# Mutations in a nanobody designed against a ModE family regulator

The target is a putative ModE family transcriptional regulator from Bacillota.

Target sequence, possibly a single domain: MKLESRFWIVQNGEKVFGRGPCILLKTIDRFGSLNKAAKELDMSYSKAWSIINRAERALGYSFLERETGGIDGGGSYLTVEGKAIVKAYEGFCKEAEESVEEIFKKYFKDI

Starting nanobody, numbered sequentially: DVQLQASGGGSVQAGGSLRLSCVASQNVFSRSSVGWYRQVPGSQRERVALIVLDYIDFAGSVEGRFTISRDNAKNSIYLQMNNLKPEDSAVYYCRAQRGREYWGQGTQVTVSS

Co-folded model of the target and the binder:
Amino acid sequence: MKLESRFWIVQNGEKVFGRGPCILLKTIDRFGSLNKAAKELDMSYSKAWSIINRAERALGYSFLERETGGIDGGGSYLTVEGKAIVKAYEGFCKEAEESVEEIFKKYFKDI
Amino acid sequence: DVQLQASGGGSVQAGGSLRLSCVASQNVFSRSSVGWYRQVPGSQRERVALIVLDYIDFAGSVEGRFTISRDNAKNSIYLQMNNLKPEDSAVYYCRAQRGREYWGQGTQVTVSS
């Protein structure tokens, strides 16, 4: 028997960060491009941009740096703030999932 | 309106130390991206050190020589600068960002050979 858990951050009743935004930021950093990251994740560029913009406004950080020029009109990379939120979210999830699994085993061990 | 006041600059010999302070007029540092930038006349400001959540970032040129800290009770951030080099001479600016961006007025650091 296995527990699945998911965590996301809410502000004023609205989801503003979570697994999806975190994966998107990591994919942008990996490919150096919001457009390529959106394609890799099978979403539109405008949806990807909206996800990032909403998270940036809610958390008060700019997560992307832009580089001008290049074949595709420029690149995008994580700011220090973008790297910080990804690291914080992943670290939190790892610790939380481990703790919740121990609690789950405590109560469901003998079923 | 939030005001940031930077201080602690001055003249030192190479190898010396200085500690910069930045005091905010309101509680702006506790939930912000905070840090220090520097500028030499004729150049763009460059990032020196940032704190974002528990993440600390340093420019490669100062790593191992500078440390950054935040004291939320005093609405202050600090930059401890050790083993200073002439290349570290610049005006140092503190910055806080949470939605809006706030800058201090700068403090001059001069390192002589």
């Amino acid at each position: 028997m296995k527990l699945e858990s998911r965590f996301w951050i809410v502000q004023n009743g609205e989801k503003v960060f979570g697994r999806g935004p975190c994966i998107l930021l990591k994919t942008i950093d990996r490919f150096g491009s919001l457009n390529k990251a959106a394609k890799e994740l099978d979403m539109s560029y405008s949806k990807a941009w909206s996800i990032i913009n909403r998270a940036e406004r809610a958390l008060g950080y700019s997560f992307l740096e832009r580089e001008t020029g290049g074949i595709d009109g420029g690149g995008s990379y994580l700011t220090v703030e973008g790297k910080a939120i990804v690291k914080a979210y992943e670290g939190f999830c790892k610790e939380a999932e481990e703790s919740v699994e121990e609690i789950f085993k405590k109560y469901f061990k003998d079923i | 309106d939030v005001q940031l006041q930077a201080s602690g600059g001055g003249s030192v010999q190479a190898g010396g130390s200085l500690r910069l302070s930045c005091v905010a007029s309101q509680n702006v540092f506790s939930r912000s991206s905070v840090g220090w930038y520097r500028q030499v006349p004729g150049s763009q400001r460059e990032r020196v050190a940032l704190i974002v959540l528990d993440y600390i970032d340093f420019a490669g040129s100062v790593e191992g020589r500078f440390t950054i800290s935040r004291d939320n009770a005093k609405n202050s951030i600090y930059l401890q600068m050790n083993n200073l080099k002439p290349e570290d001479s610049a005006v140092y600016y503190c910055r806080a960002q949470r939605g809006r961006e706030y800058w201090g007025q700068g403090t001059q650091v001069t390192v002589s050979s």

All structures and outcomes described here are computed predictions that have not been verified by experiment.

## 1. S32A/D54T/Q97R/E101D

S32A/D54T/Q97R/E101D ranks far below the starting nanobody. Originally, Ser32 in CDR1 and Gln97 in CDR3 graze the target around Tyr61, while the binder's Asp54 and Glu101 make no lasting contact. The variant cannot be placed reliably, and such sparse contacts do not explain why.

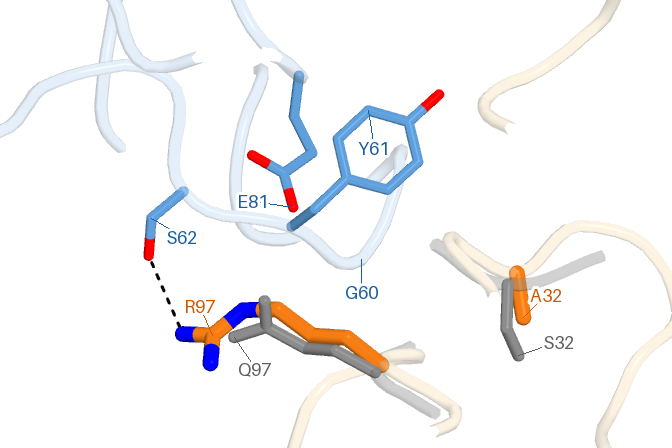
Q97R and S32A, with old side chains in gray and new ones in orange, beside target Gly60, Tyr61, Ser62 and Glu81 in blue. Each close-up shows one of several predicted models, with close polar atoms joined by dashes; the text goes by what most predictions agree on, which may be fewer bonds.

## 2. S33N/V52K/Y55Q/Q97L

S33N/V52K/Y55Q/Q97L gives a large predicted loss. In the parent sequence, Ser33 hydrogen-bonds to target Glu81, while Val52 and Tyr55 in CDR2 cover target Tyr61 and a helical face around Ala84. Charged or polar replacements may suit this largely nonpolar patch poorly, although no mutation is isolated.

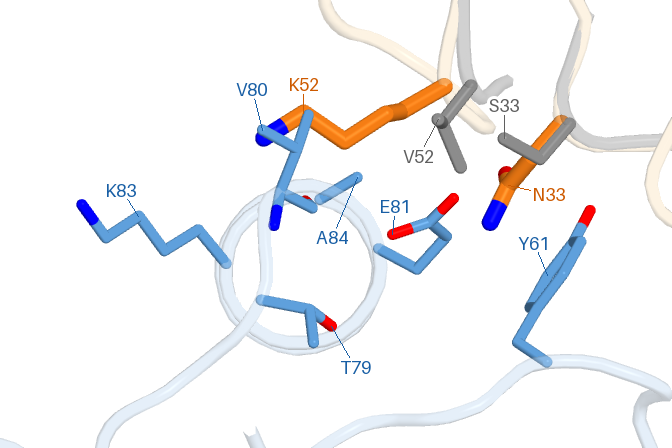
V52K and S33N, overlaid on the parent pose, near target Tyr61, Val80, Glu81 and Ala84.

## 3. R31V

R31V leaves the ranking essentially unchanged and is not kept. The CDR1 arginine only brushes target Tyr61. Valine forms a backbone hydrogen bond to that residue, with no evident benefit.

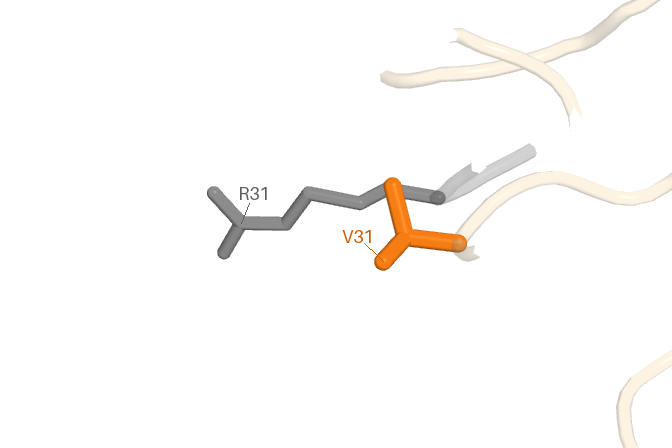
R31V, with no target residue near enough to draw.

## 4. R98N

R98N ranks far lower than the parent sequence. Arg98 in CDR3 makes only glancing contact with target Gly60, yet asparagine leaves the binding mode uncertain. The contacts do not account for a loss this large.

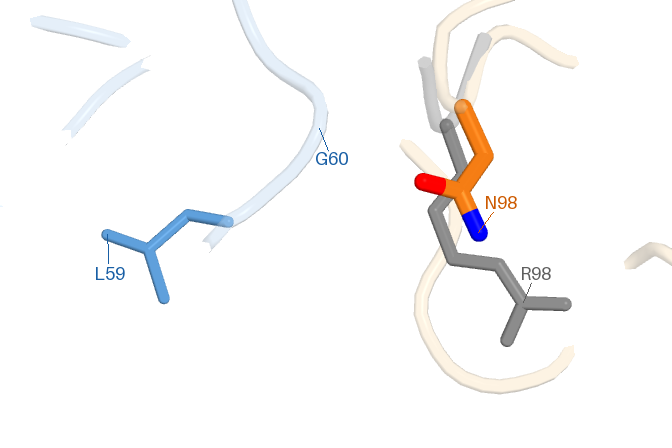
R98N beside target Leu59 and Gly60.

## 5. V52T

A large predicted loss follows V52T. The binder's Val52 nestles against target Tyr61, Glu81 and Ala84, whereas the variant has no dependable placement. Threonine has nearly the same shape but exchanges a methyl for a hydroxyl, suggesting that this site disfavors a buried polar group.

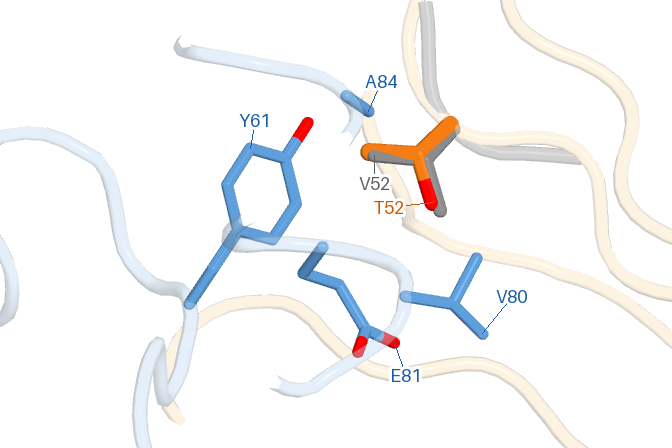
V52T among target Tyr61, Val80, Glu81 and Ala84.

## 6. L53Y

L53Y ranks about level with the parent sequence, which is retained. Leu53 in CDR2 rests on target Ile85. Tyrosine also reaches target Ala84, but the binder's Val52 loses contact with target Tyr61, so the changes may cancel.

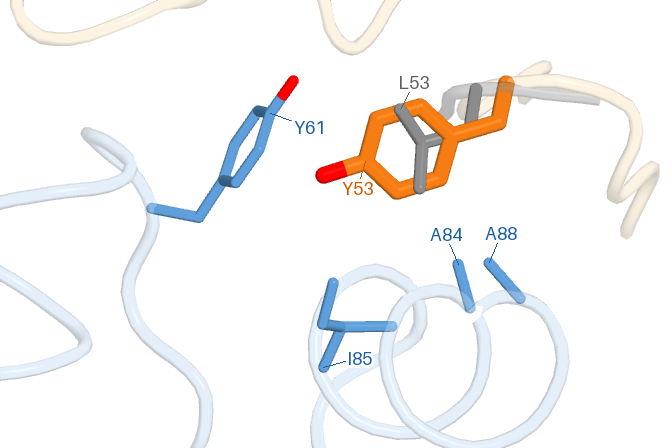
L53Y near target Tyr61, Ala84, Ile85 and Ala88.

## 7. S33R/L53I/Y55F/R98K

S33R/L53I/Y55F/R98K falls far in the ranking and yields no well-defined complex. The least conservative mutation puts a bulky arginine where the binder's Ser33 fits against target Tyr61 and Glu81. Crowding is plausible, but the other mutations may contribute.

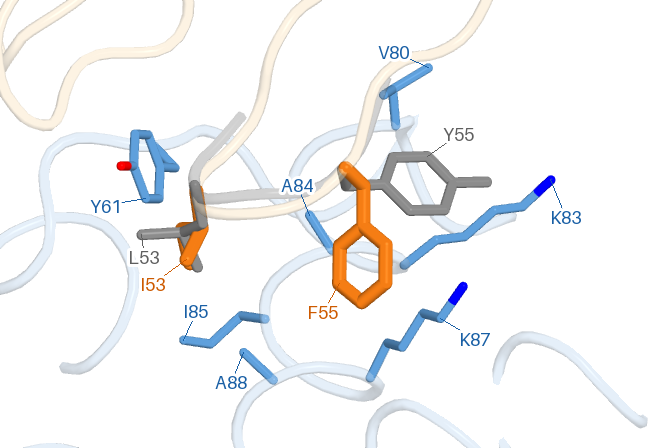
Y55F and L53I, overlaid on the parent pose, near target Val80, Ala84, Ile85 and Lys87.

## 8. Q97E

Q97E brings a predicted loss. The binder's Gln97 lies loosely against target Gly60, Tyr61, Ser62 and Glu81, and with glutamate the nanobody's position becomes unclear. Losing the neutral amide may matter, particularly when it leaves a negative charge near target Glu81.

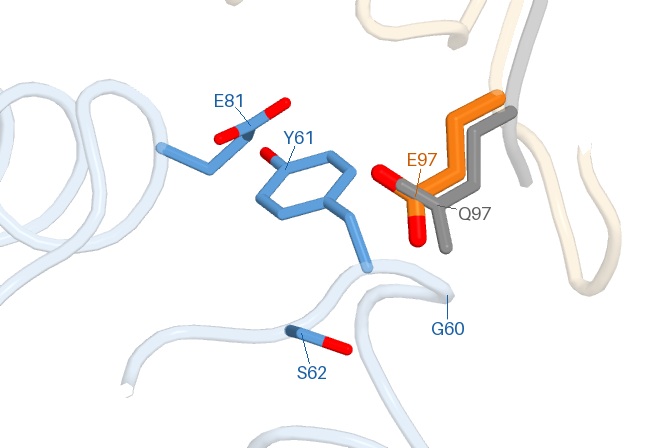
Q97E beside target Gly60, Tyr61, Ser62 and Glu81.

## 9. S32Y/S33A/L53V/R98S

S32Y/S33A/L53V/R98S ranks much lower, with no settled orientation on the target. The binder's Ala33 lacks the hydroxyl that bonds to target Glu81, and Val53 shortens the side chain that meets target Ile85. Neither effect can be separated from the mutations at the peripheral positions 32 and 98.

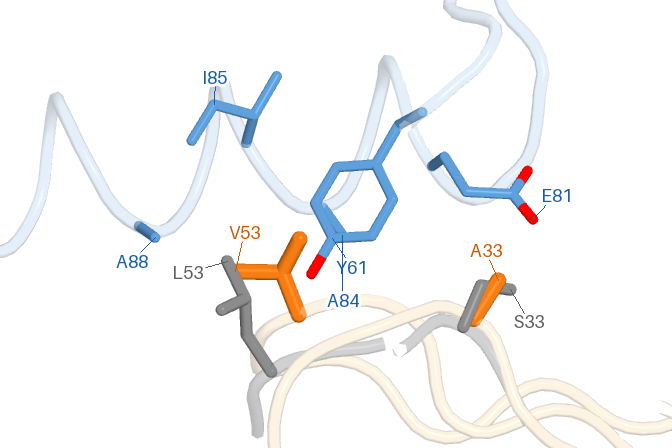
S33A and L53V, overlaid on the parent pose, near target Tyr61, Glu81 and Ile85.

## 10. G99N

G99N gives a predicted gain and becomes the parent sequence. Asparagine preserves the glycine's main-chain hydrogen bond with target Gly60. Nearby in CDR3, Gln97 now bonds to the backbone of target Gly60, while Arg98 leans on that residue and bonds to the backbone of target Leu59. The benefit may therefore come from a better-seated loop.

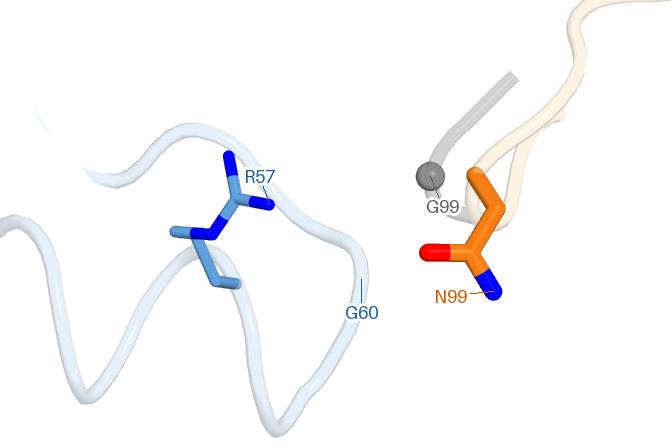
G99N near target Arg57 and Gly60.

## 11. Y55S

With Y55S, the design ranks far lower. The binder's Tyr55 spans Val80, Lys83, Ala84 and Lys87 on the target helix, and the serine variant has no reliable fit. In this parent sequence, the ring's broad coverage appears hard to spare.

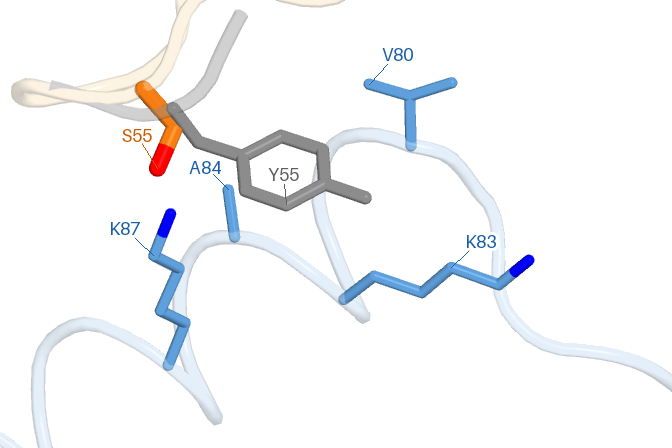
Y55S facing target Val80, Lys83, Ala84 and Lys87.

## 12. S32A/V34S/D54T/N99G

S32A/V34S/D54T/N99G ranks higher and is carried forward. In the binder, Ala32 still skims target Tyr61, positions 34 and 54 remain without stable contacts, and the restored Gly99 keeps the backbone bond to target Gly60.

Elsewhere, the binder's Leu53 gains contact with target Ala88, but its Arg47 leaves target Val80, and its Arg31 and Arg98 lose hydrogen bonds to target Tyr61 and Leu59, respectively. These exchanges do not clearly explain the gain, which may reflect altered loop shape. S32A and D54T, both present in variant 1, are evidently tolerated in this combination.

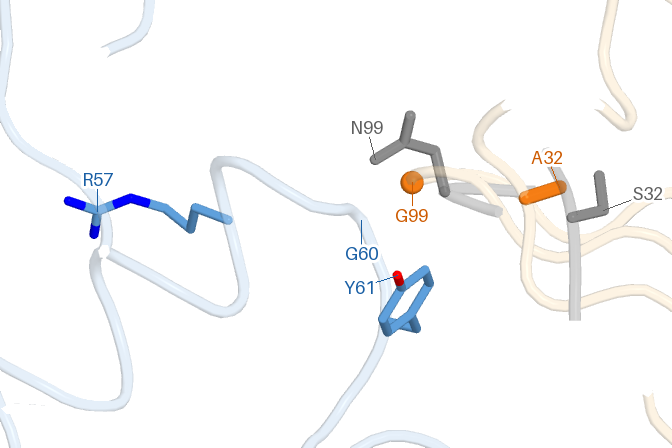
N99G and S32A near target Arg57, Gly60 and Tyr61.

## 13. R31V

On the new parent sequence, R31V produces a predicted loss. The binder's Arg31 lightly touches target Gln11, Leu59 and Tyr61, whereas the shorter valine reaches only Tyr61. Those faint contacts may help, and the neutral result in variant 3 suggests that the effect depends on the surrounding sequence.

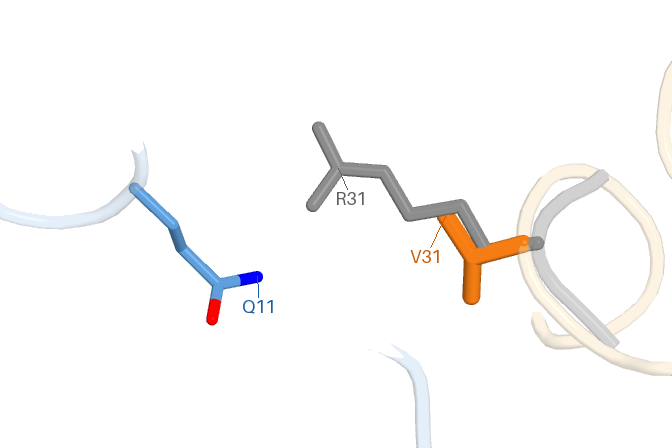
R31V near target Gln11.

## 14. R31L/L50Y/V52I/G99D

R31L/L50Y/V52I/G99D shows a large predicted loss, and its placement is unresolved. It enlarges the binder's Leu50, which sits on target Val80, and Val52, which sits against target Tyr61, Glu81 and Ala84. It also shortens Arg31 and adds a charge where Gly99 meets the target backbone. Overfilling the CDR2 contact is one possible cause among several.

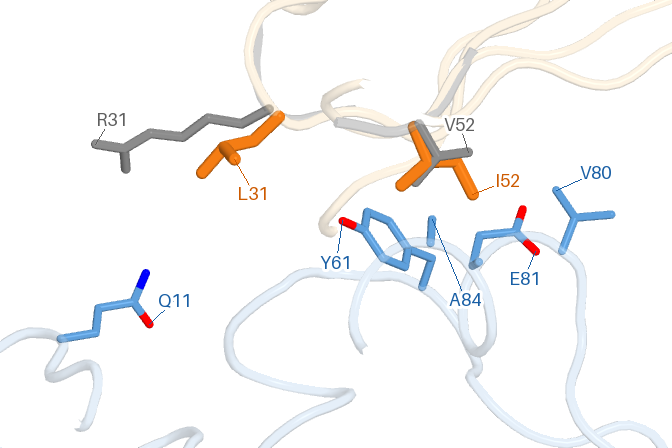
V52I and R31L, overlaid on the parent pose, near target Gln11, Tyr61, Glu81 and Ala84.

## 15. Y55S/I56T/D57Y/R98H

Y55S/I56T/D57Y/R98H yields a predicted gain and replaces the parent sequence. In CDR2, Ser55 retains only the contact with target Ala84, which Leu53 now also reaches. Tyr57 takes over from aspartate against target Val80, and position 56 still has no persistent contact. In CDR3, His98 hydrogen-bonds to the backbone of target Leu59, where arginine merely grazed target Gly60.

An aromatic ring should suit the target's nonpolar Val80 better than a carboxylate does. This may offset the removal of the binder's Tyr55, so costly in variant 11, although no single mutation can be credited.

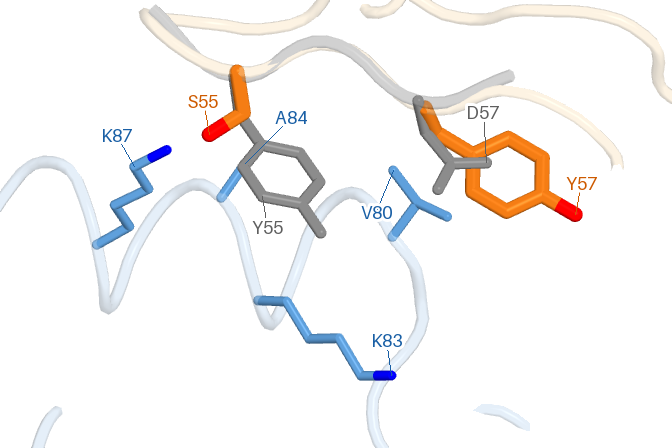
Y55S and D57Y facing target Val80, Lys83, Ala84 and Lys87.

## 16. L53N/T54S/S55N/G99W

L53N/T54S/S55N/G99W ranks far below the parent sequence and gives no trustworthy complex. The binder's Leu53, which covers target Ala84, Ile85 and Ala88, becomes polar, and its neighbors along the same helix also change. Tryptophan adds considerable bulk at the backbone bond to target Gly60. Lost hydrophobic packing and crowding could both contribute.

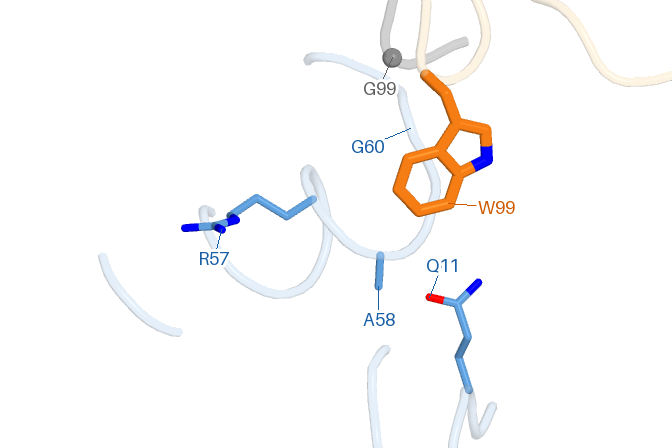
G99W near target Gln11, Arg57, Ala58 and Gly60.

## 17. L53A

L53A results in a predicted loss and is not kept. Leucine lies across target Ala84, Ile85 and Ala88, whereas alanine scarcely reaches Ala88. The binder's Gln97 also loses its packing against target Tyr61. Together with the tolerated tyrosine in variant 6, this suggests that position 53 needs a sizable hydrophobic surface.

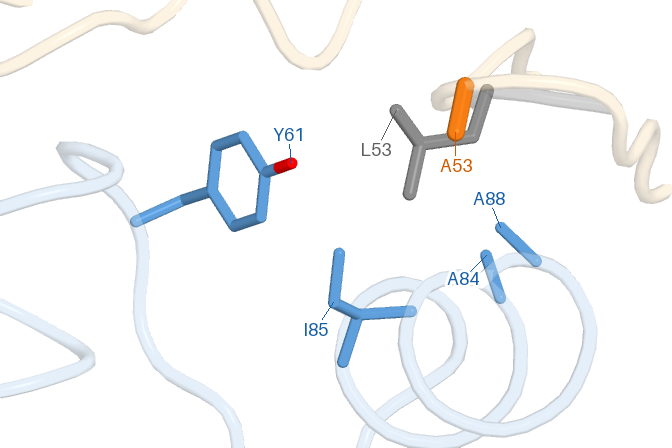
L53A near target Tyr61, Ala84, Ile85 and Ala88.

## Final design and predicted preferences

Variant 15 is the best design overall, carrying S32A/V34S/D54T/Y55S/I56T/D57Y/R98H. It ranks far above the starting nanobody, and its interface is predicted with moderate confidence.

Final sequence: DVQLQASGGGSVQAGGSLRLSCVASQNVFSRASSGWYRQVPGSQRERVALIVLTSTYFAGSVEGRFTISRDNAKNSIYLQMNNLKPEDSAVYYCRAQHGREYWGQGTQVTVSS

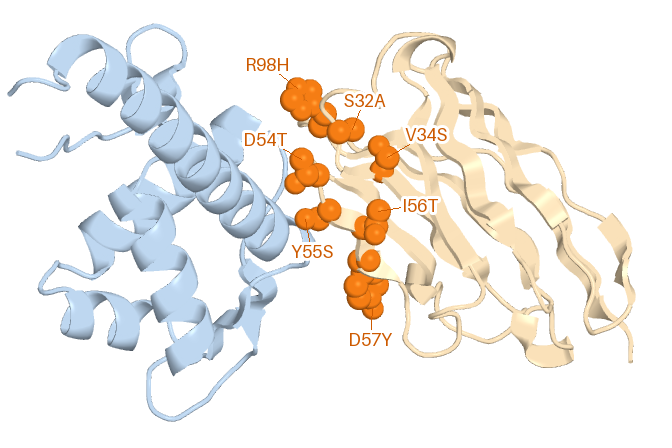
The final complex, with the target in pale blue, the binder in pale orange and side chains that differ from the start as orange spheres.

The predictions favor a mostly nonpolar CDR2 surface along the target helix from Val80 to Ala88. The binder's Leu50 and Tyr57 cover target Val80, its compact Val52 fits against target Tyr61, Glu81 and Ala84, and its larger Leu53 extends to target Ile85 and Ala88. Serine at binder position 55 is accommodated only in the combination that includes Tyr57.

Polar contacts complete the modelled interface. The binder's small Ser33 hydrogen-bonds to target Glu81, while Gln97, His98 and the main chain of Gly99 engage the target backbone at Leu59 and Gly60. Asparagine also serves at binder position 99.

The predictions disfavor a polar residue at binder position 52, truncation to alanine at 53, a negative charge at 97, asparagine at 98 and removal of the Tyr55 ring on its own. Valine at 31 is neutral at best. Every variant that replaces Ser33 also ranks far lower, although each carries other mutations.